Scientist: The target is a DUF411 domain-containing protein from a Gammaproteobacteria bacterium, possibly just one domain of it.

Target sequence: MKDRFILILIIGSLLSPTLTYAEFNISHKITVYKNPKCGCCKKWISYLKRKNYDVTTINSNNHSAYKKKFGVPARYASCHTAVIDGYVIEGHVTDRDIQRLLLLRPEGVTGITVPGMLVGTPGMEQGDRRQSYNVLSFDRQGNVKIFSRHKN

Starting 90-residue minibinder: DFEEFFELFQSMQIFHQYVQDEIEDEDFDVEEIEEIMRAMMNRAKNNKELMRMLLEFLQKMYNILKERGASEEIEELFQKFIEELKKALQ

A model of the two together, with the target as the first chain:
Amino acid sequence: MKDRFILILIIGSLLSPTLTYAEFNISHKITVYKNPKCGCCKKWISYLKRKNYDVTTINSNNHSAYKKKFGVPARYASCHTAVIDGYVIEGHVTDRDIQRLLLLRPEGVTGITVPGMLVGTPGMEQGDRRQSYNVLSFDRQGNVKIFSRHKN
Amino acid sequence: DFEEFFELFQSMQIFHQYVQDEIEDEDFDVEEIEEIMRAMMNRAKNNKELMRMLLEFLQKMYNILKERGASEEIEELFQKFIEELKKALQ
């Protein structure tokens, strides 16, 4: 009867069995930095809201200063920068790739990026047209690695 | 440790959603799921109570996957990690 740690686990699930599942999965708080008039950025934010993210938007005409602050490599920048759970999300990244990042929590990774503005990414949809692309991870030194591949 | 507990618990909730979404999608990637499961195992590996929590979670996920007709590869992957946890807890 070594149930003291089991009681701790039960206390953790005393958020109720139904609340335990829903409460931790209800919202991911994400802050998005963008130019006020960026249309594709607004579409990406709408996509995140449909995926149940809790989005805070910070509009700035100097939003590129946030890219430098958060360590986005200039070569791999996109139209907007977001921060979630200490990770930087640059550009039109899918919900799936954000979830994978949070699940893996890879050592030394600052964030992930979809550089540029690619047709078929979230907020850049154009019918059934979709470009193939890679999502890149980056570290504090600006080194990049392929994080995921999107073949189309 | 309380912080480790909440991090693993949050990961289990994200993973549950991640796998549910992928069951309904033909692009399900077993190697990607294995990578994620290894990451969760590594976070639990030094704490037997975290390992017990993860074991119970994976057993529940396994039963759900069997009822929903998940591929044999996915079922075998879950069985592999469940057995690894059982051995570590002996």

How does the binder sit?

Colleague: All structures here are models, so every effect on binding is a prediction rather than a measurement. The binder's first helix lays Phe9 and Gln13 against target Phe24, and Ile14 and Tyr18 against target Leu103. Its second helix covers target Leu103 and Leu104, while binder glutamates pair with target Arg96 and Arg100.

Scientist: The first candidate has the swap p.Tyr18Phe. The binder's tyrosine hydrogen-bonds to target Arg96 and packs against Arg96, Gln99, Arg100 and Leu103. What happens?

Colleague: Predicted affinity is higher, so this becomes the baseline. The pose shifts, and the phenylalanine keeps the packing on target Arg96, Gln99 and Leu103. The ring probably matters more than the hydroxyl, which is costly to shield from water.

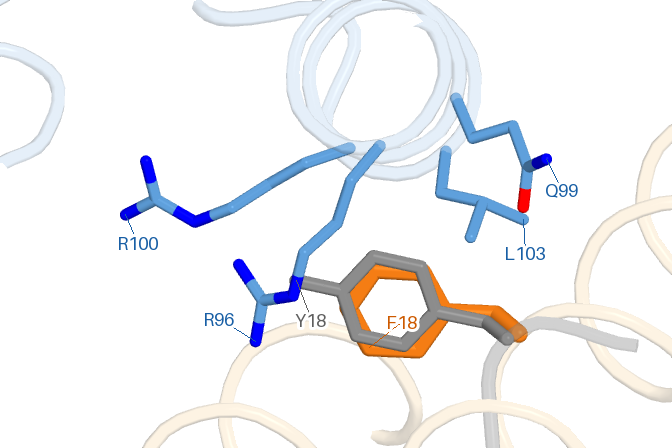
Swap p.Tyr18Phe beside target Arg96, Gln99, Arg100 and Leu103, with old side chains gray, new ones orange and target residues blue. Each close-up shows one of several predicted models, with close polar atoms joined by dashes; only those that persist from model to model count as bonds in the text.

Scientist: What about p.Glu22Gln with p.Glu32Gln? Both glutamates form salt bridges with target Arg96, and binder Glu32 also pairs with target Arg100.

Colleague: The pair is predicted to be helpful and is carried forward. The glutamines rest on target Arg96 and Arg100, respectively. Binder Asp25 and Asp27 take over pairing with Arg96, and binder Phe18's backbone hydrogen-bonds to target Gln99. Perhaps the patch was crowded with acids, though neither swap can be credited alone.

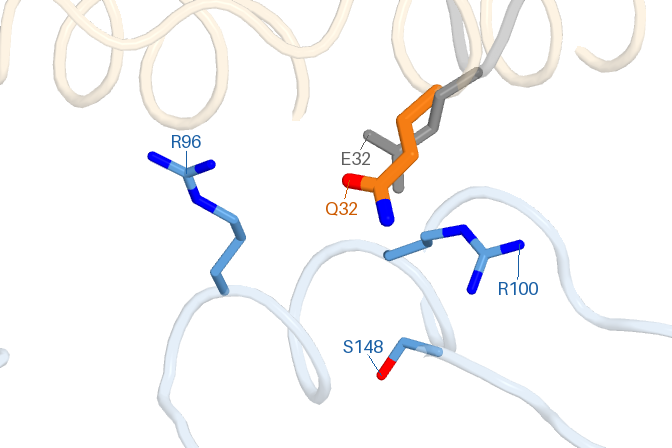
Swap p.Glu32Gln near target Arg96 and Arg100.

Scientist: Now p.Asp21Asn, p.Glu35Leu and p.Leu50Ile. Binder Asp21 lies near the like-charged target Asp95, Glu35 pairs with target Arg100 and touches Leu104, and Leu50 has no steady contact.

Colleague: This candidate is inferior by the score. The new asparagine and leucine only graze the target, and binder Phe18 and Asp25 lose their bonds to it. The lost salt bridges may outweigh any relief from repulsion.

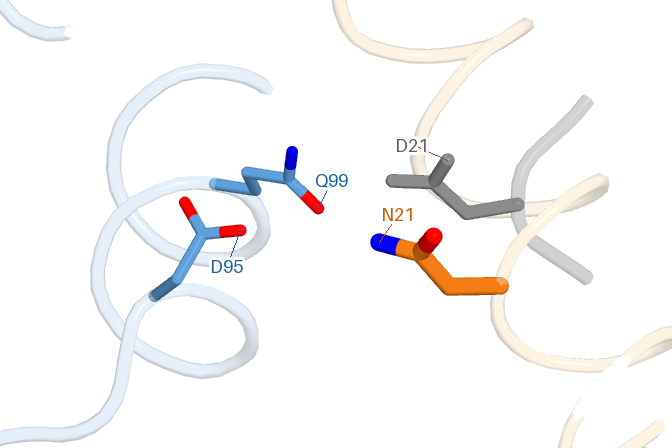
Swap p.Asp21Asn near target Asp95 and Gln99.

Scientist: And p.Glu56Asn, at a third-helix position with no lasting target contact?

Colleague: Predicted affinity is about the same, so the baseline stays. The asparagine merely brushes target Leu15, which suggests a peripheral position.

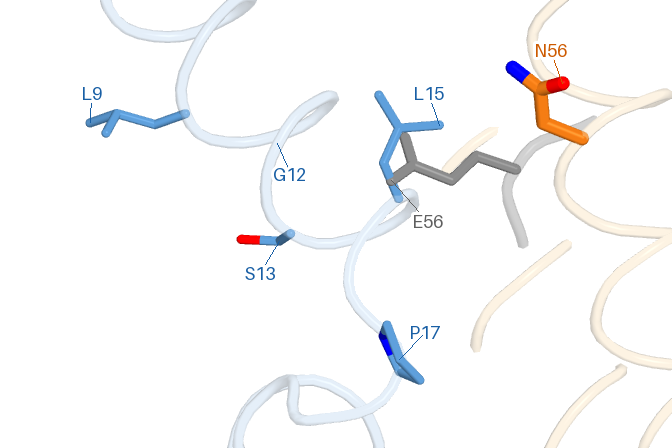
Swap p.Glu56Asn near target Ser13, Leu15 and Pro17.

Scientist: Take p.Phe6Leu with p.Phe9Glu. Binder Phe6 has no settled contact, while Phe9 packs against target Tyr21 and Phe24.

Colleague: They are predicted to be harmless, but aren't kept. Neither replacement holds a contact, so that aromatic packing seems dispensable.

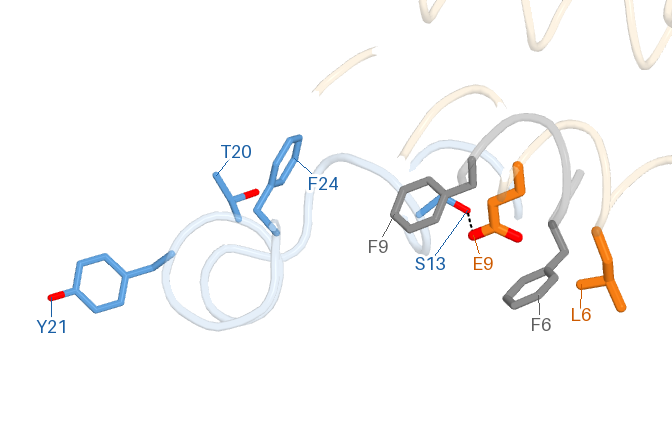
Swaps p.Phe9Glu and p.Phe6Leu near target Tyr21 and Phe24.

Scientist: How about p.Phe15Leu with p.Glu49Val? Binder Phe15 grazes target Leu103, and Glu49 has no regular partner on the target.

Colleague: Predicted affinity is far lower. The leucine still grazes target Leu103 and the valine makes no steady contact, so the contacts don't explain the drop.

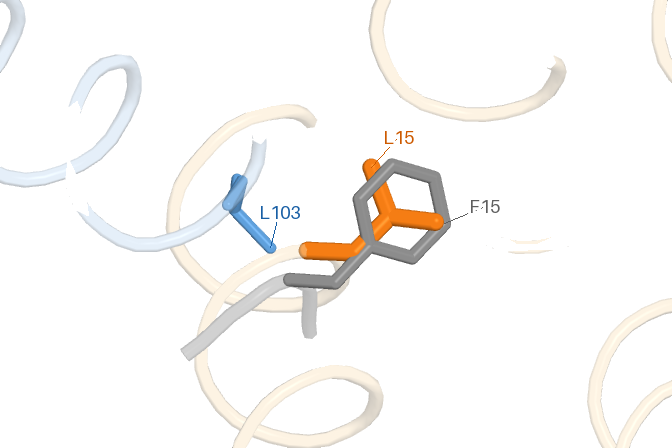
Swap p.Phe15Leu beside target Leu103.

Scientist: What does p.Phe6Leu do alone, given that the phenylalanine has no firm contact?

Colleague: Essentially nothing, by the score. The leucine finds no partner either, so either hydrophobic side chain apparently serves.

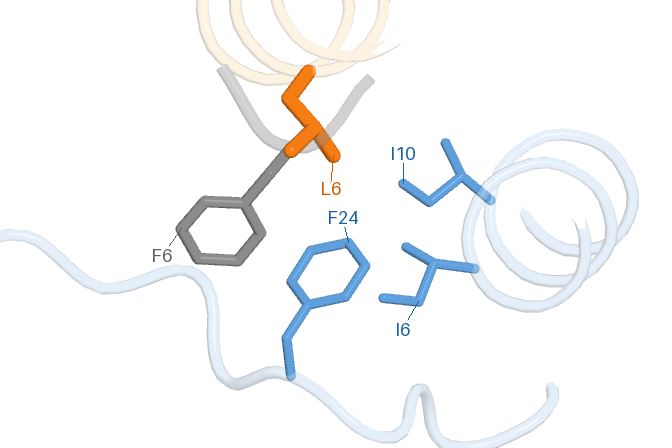
Swap p.Phe6Leu near target Ile6, Ile10 and Phe24.

Scientist: Consider p.Asp27Trp. This aspartate, in a binder loop, forms a salt bridge with target Arg96.

Colleague: That is expected to hurt. The tryptophan packs against the arginine, but a bulky ring is probably a poor substitute for a small polar partner.

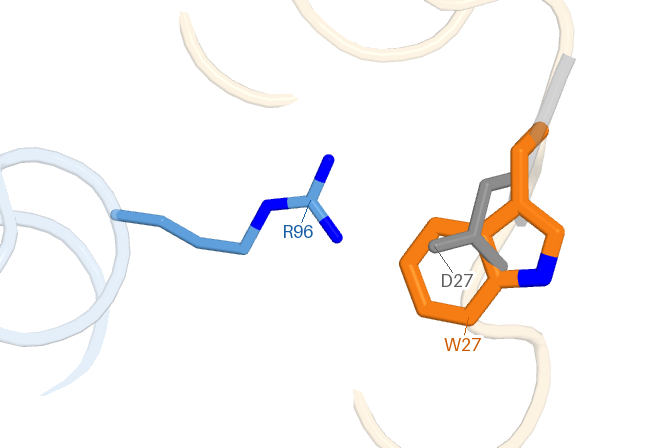
Swap p.Asp27Trp beside target Arg96.

Scientist: Then p.Gln17Ala, p.Asp21Glu and p.Asp25Lys? Binder Gln17 brushes target Gln99, Asp21 is near target Asp95, and Asp25 pairs with target Arg96.

Colleague: Together they are predicted to be very harmful. The alanine still brushes target Gln99 and the glutamate pairs with target Arg96, but the lysine approaches target Lys51, and binder Phe18 loses its hold on Gln99. Repulsion and that loss may both contribute.

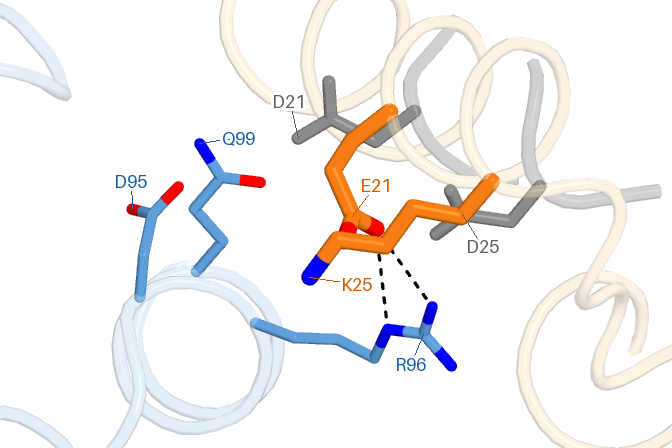
Swaps p.Asp21Glu and p.Asp25Lys near target Asp95, Arg96 and Gln99.

Scientist: What of p.Asp27Asn with p.Glu56Ile? The aspartate pairs with target Arg96, and the glutamate has no steady contact.

Colleague: They come out level by the score, leaving the baseline in place. The asparagine has a backbone hydrogen bond with target Arg96, and the isoleucine packs on target Leu14. The charge at binder position 27 may be optional, unless the new packing compensates.

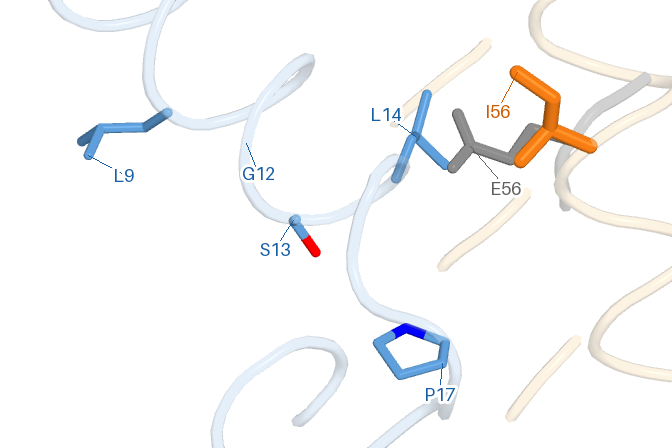
Swap p.Glu56Ile near target Ser13, Leu14 and Pro17.

Scientist: And p.Phe9Lys, replacing the ring that lies against target Tyr21 and Phe24?

Colleague: It is expected neither to help nor to hurt. Like the earlier glutamate, the lysine has no lasting contact, again suggesting the ring contributes little.

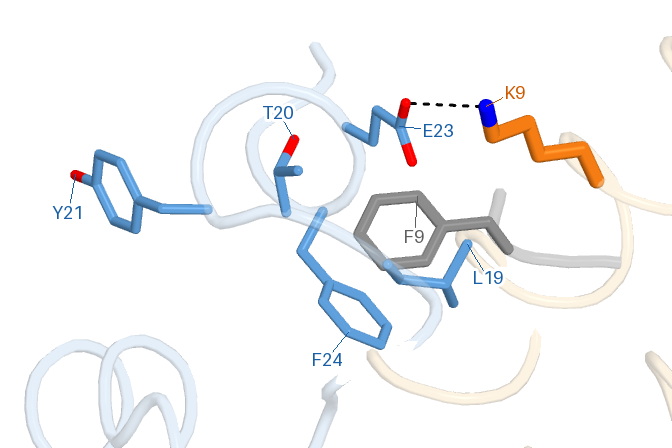
Swap p.Phe9Lys near target Tyr21, Glu23 and Phe24.

Scientist: Next are p.Glu56Pro and p.Lys60Arg, where neither original residue steadily touches the target.

Colleague: Predicted affinity hardly moves, and they aren't adopted. The arginine hydrogen-bonds to the backbone of target Leu14, while the proline stays unengaged. Proline can strain a helix, so opposing effects might cancel.

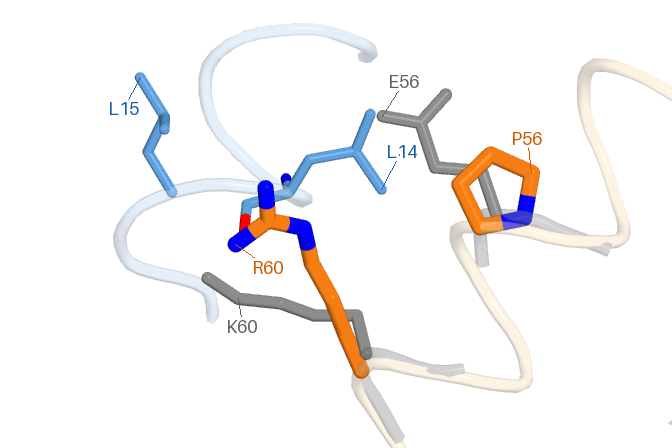
Swaps p.Lys60Arg and p.Glu56Pro near target Leu14 and Leu15, with the old binder laid onto the new pose.

Scientist: How do p.Phe2Arg, p.Phe15Tyr and p.Glu49Met fare? Of the originals, only binder Phe15 has a contact to speak of, lightly touching target Leu103.

Colleague: The trio is predicted to be harmless, with no gain to keep. The tyrosine packs on target Leu103, and the others stay unengaged. Binder position 15 may prefer a ring, although the earlier valine at 49 could equally explain that candidate's drop.

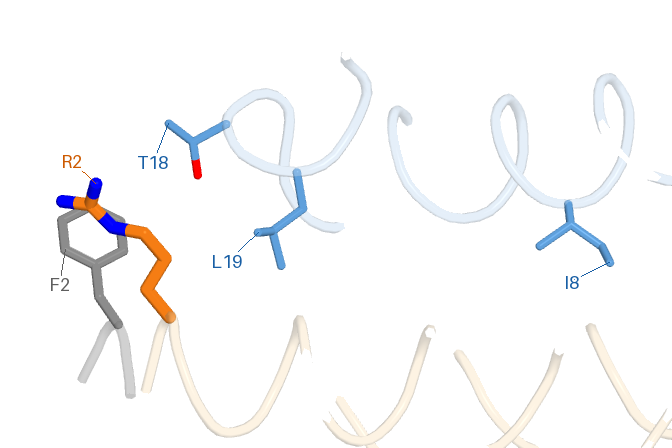
Swap p.Phe2Arg near target Ile8, Thr18 and Leu19.

Scientist: Suppose we combine p.Phe9Trp, p.Asp27Glu and p.Phe57Ile. Binder Phe9 contacts target Tyr21 and Phe24, Asp27 pairs with target Arg96, and Phe57 has no stable contact.

Colleague: That candidate is far inferior by the score. The tryptophan moves onto target Ile26, the glutamate has a backbone hydrogen bond with target Arg96 in place of the salt bridge, and the isoleucine stays unengaged. These contacts don't identify a culprit.

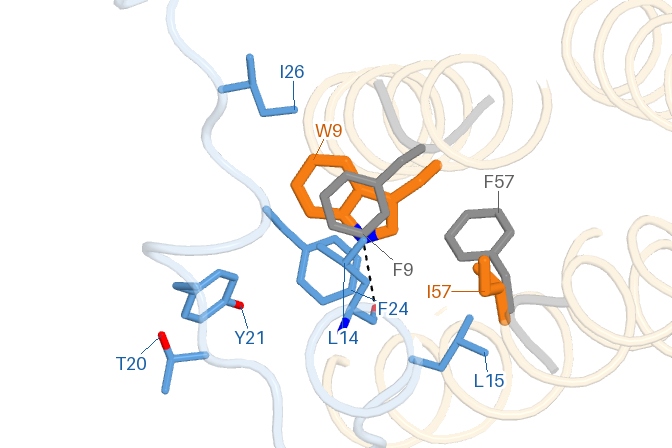
Swaps p.Phe9Trp and p.Phe57Ile near target Tyr21, Phe24 and Ile26.

Scientist: What about p.Gln32Phe? The glutamine rests against target Arg100.

Colleague: It is expected to hurt badly, and the complex can't be modeled with confidence. Glutamate and glutamine both fit here, so a large nonpolar ring probably suits this charged patch poorly.

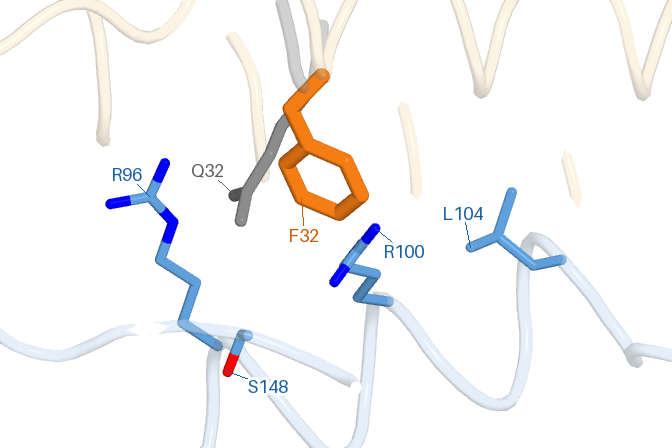
Swap p.Gln32Phe near target Arg96, Arg100 and Leu104.

Scientist: And p.Gln13Tyr with p.Ile36Asp? The glutamine packs against target Phe24 and Ile26, the isoleucine against target Leu103 and Leu104.

Colleague: Predicted affinity falls sharply. The tyrosine meets target Tyr21 and Phe24. The aspartate pairs with target Arg100 but remains against Leu103, and binder Phe18 loses its bond to target Gln99. Placing charge against a leucine is a plausible cost, though the swaps aren't separated.

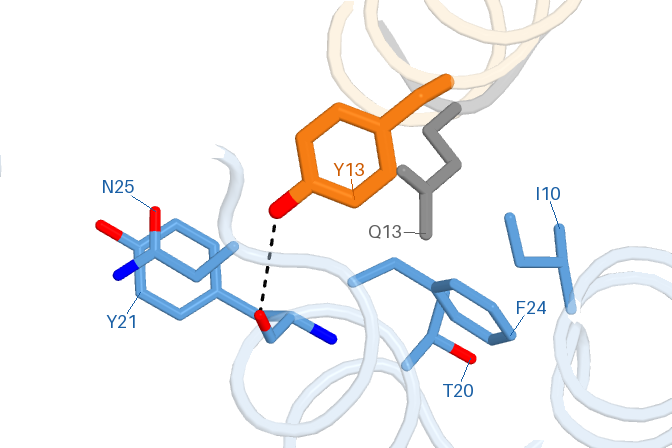
Swap p.Gln13Tyr near target Tyr21 and Phe24, with the old binder laid onto the new pose.

Scientist: What about p.Gln13Arg, p.His16Tyr and p.Ala39His? Binder Gln13 lies on target Phe24 and Ile26, His16 has no steady contact, and Ala39 skims target Leu103 and Leu104.

Colleague: This candidate is superior by the score and becomes the baseline. The arginine keeps the packing and hydrogen-bonds to target Glu23's backbone. The tyrosine covers target Leu19 and Phe24, and the histidine packs on target Leu104 and bonds to its backbone. Binder Arg43 loses a hydrogen bond, but the added contacts probably outweigh it collectively.

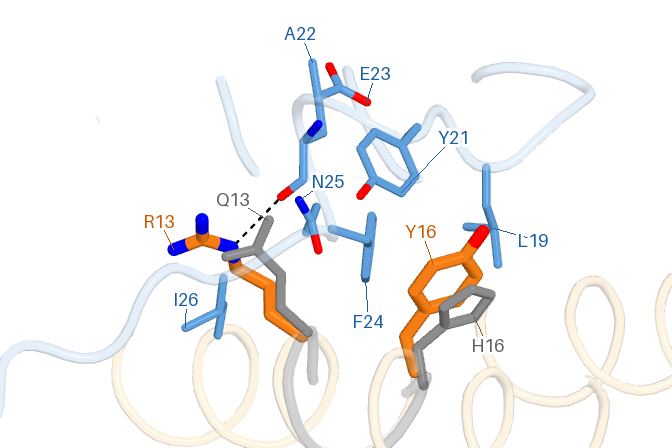
Swaps p.Gln13Arg and p.His16Tyr near target Leu19, Glu23, Phe24 and Ile26.

Scientist: Which design is best overall?

Colleague: That one, with a confidently modeled interface and predicted affinity far above the start. It carries p.Gln13Arg, p.His16Tyr, p.Tyr18Phe, p.Glu22Gln, p.Glu32Gln and p.Ala39His.

Final sequence: DFEEFFELFQSMRIFYQFVQDQIEDEDFDVEQIEEIMRHMMNRAKNNKELMRMLLEFLQKMYNILKERGASEEIEELFQKFIEELKKALQ

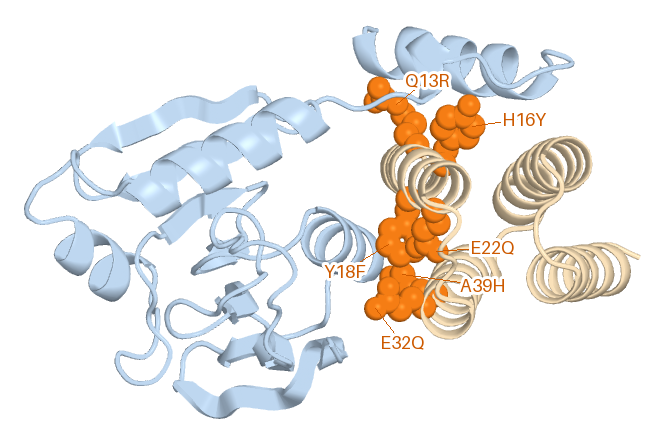
The final complex, with the target pale blue, the binder pale orange and side chains that differ from the start as orange spheres.

Scientist: So what does this target want from a binder?

Colleague: The predictions favor hydrophobic side chains at binder positions 14, 18 and 36 around target Leu103, with phenylalanine over tyrosine at 18. Facing target Arg96 and Arg100, they favor a polar mix: glutamines at 22 and 32, a small polar residue at 27, and probably acids at 25 and 35. Arg13, Tyr16 and His39 are favored as a group, combining packing with bonds to the target's backbone. Binder positions 6, 9 and 56 tolerate several substitutions.

The predictions argue against bulky rings at binder positions 27 and 32. Less certainly, since those swaps came with others, they also argue against lysine at 25, aspartate at 36 and losing the ring at 15.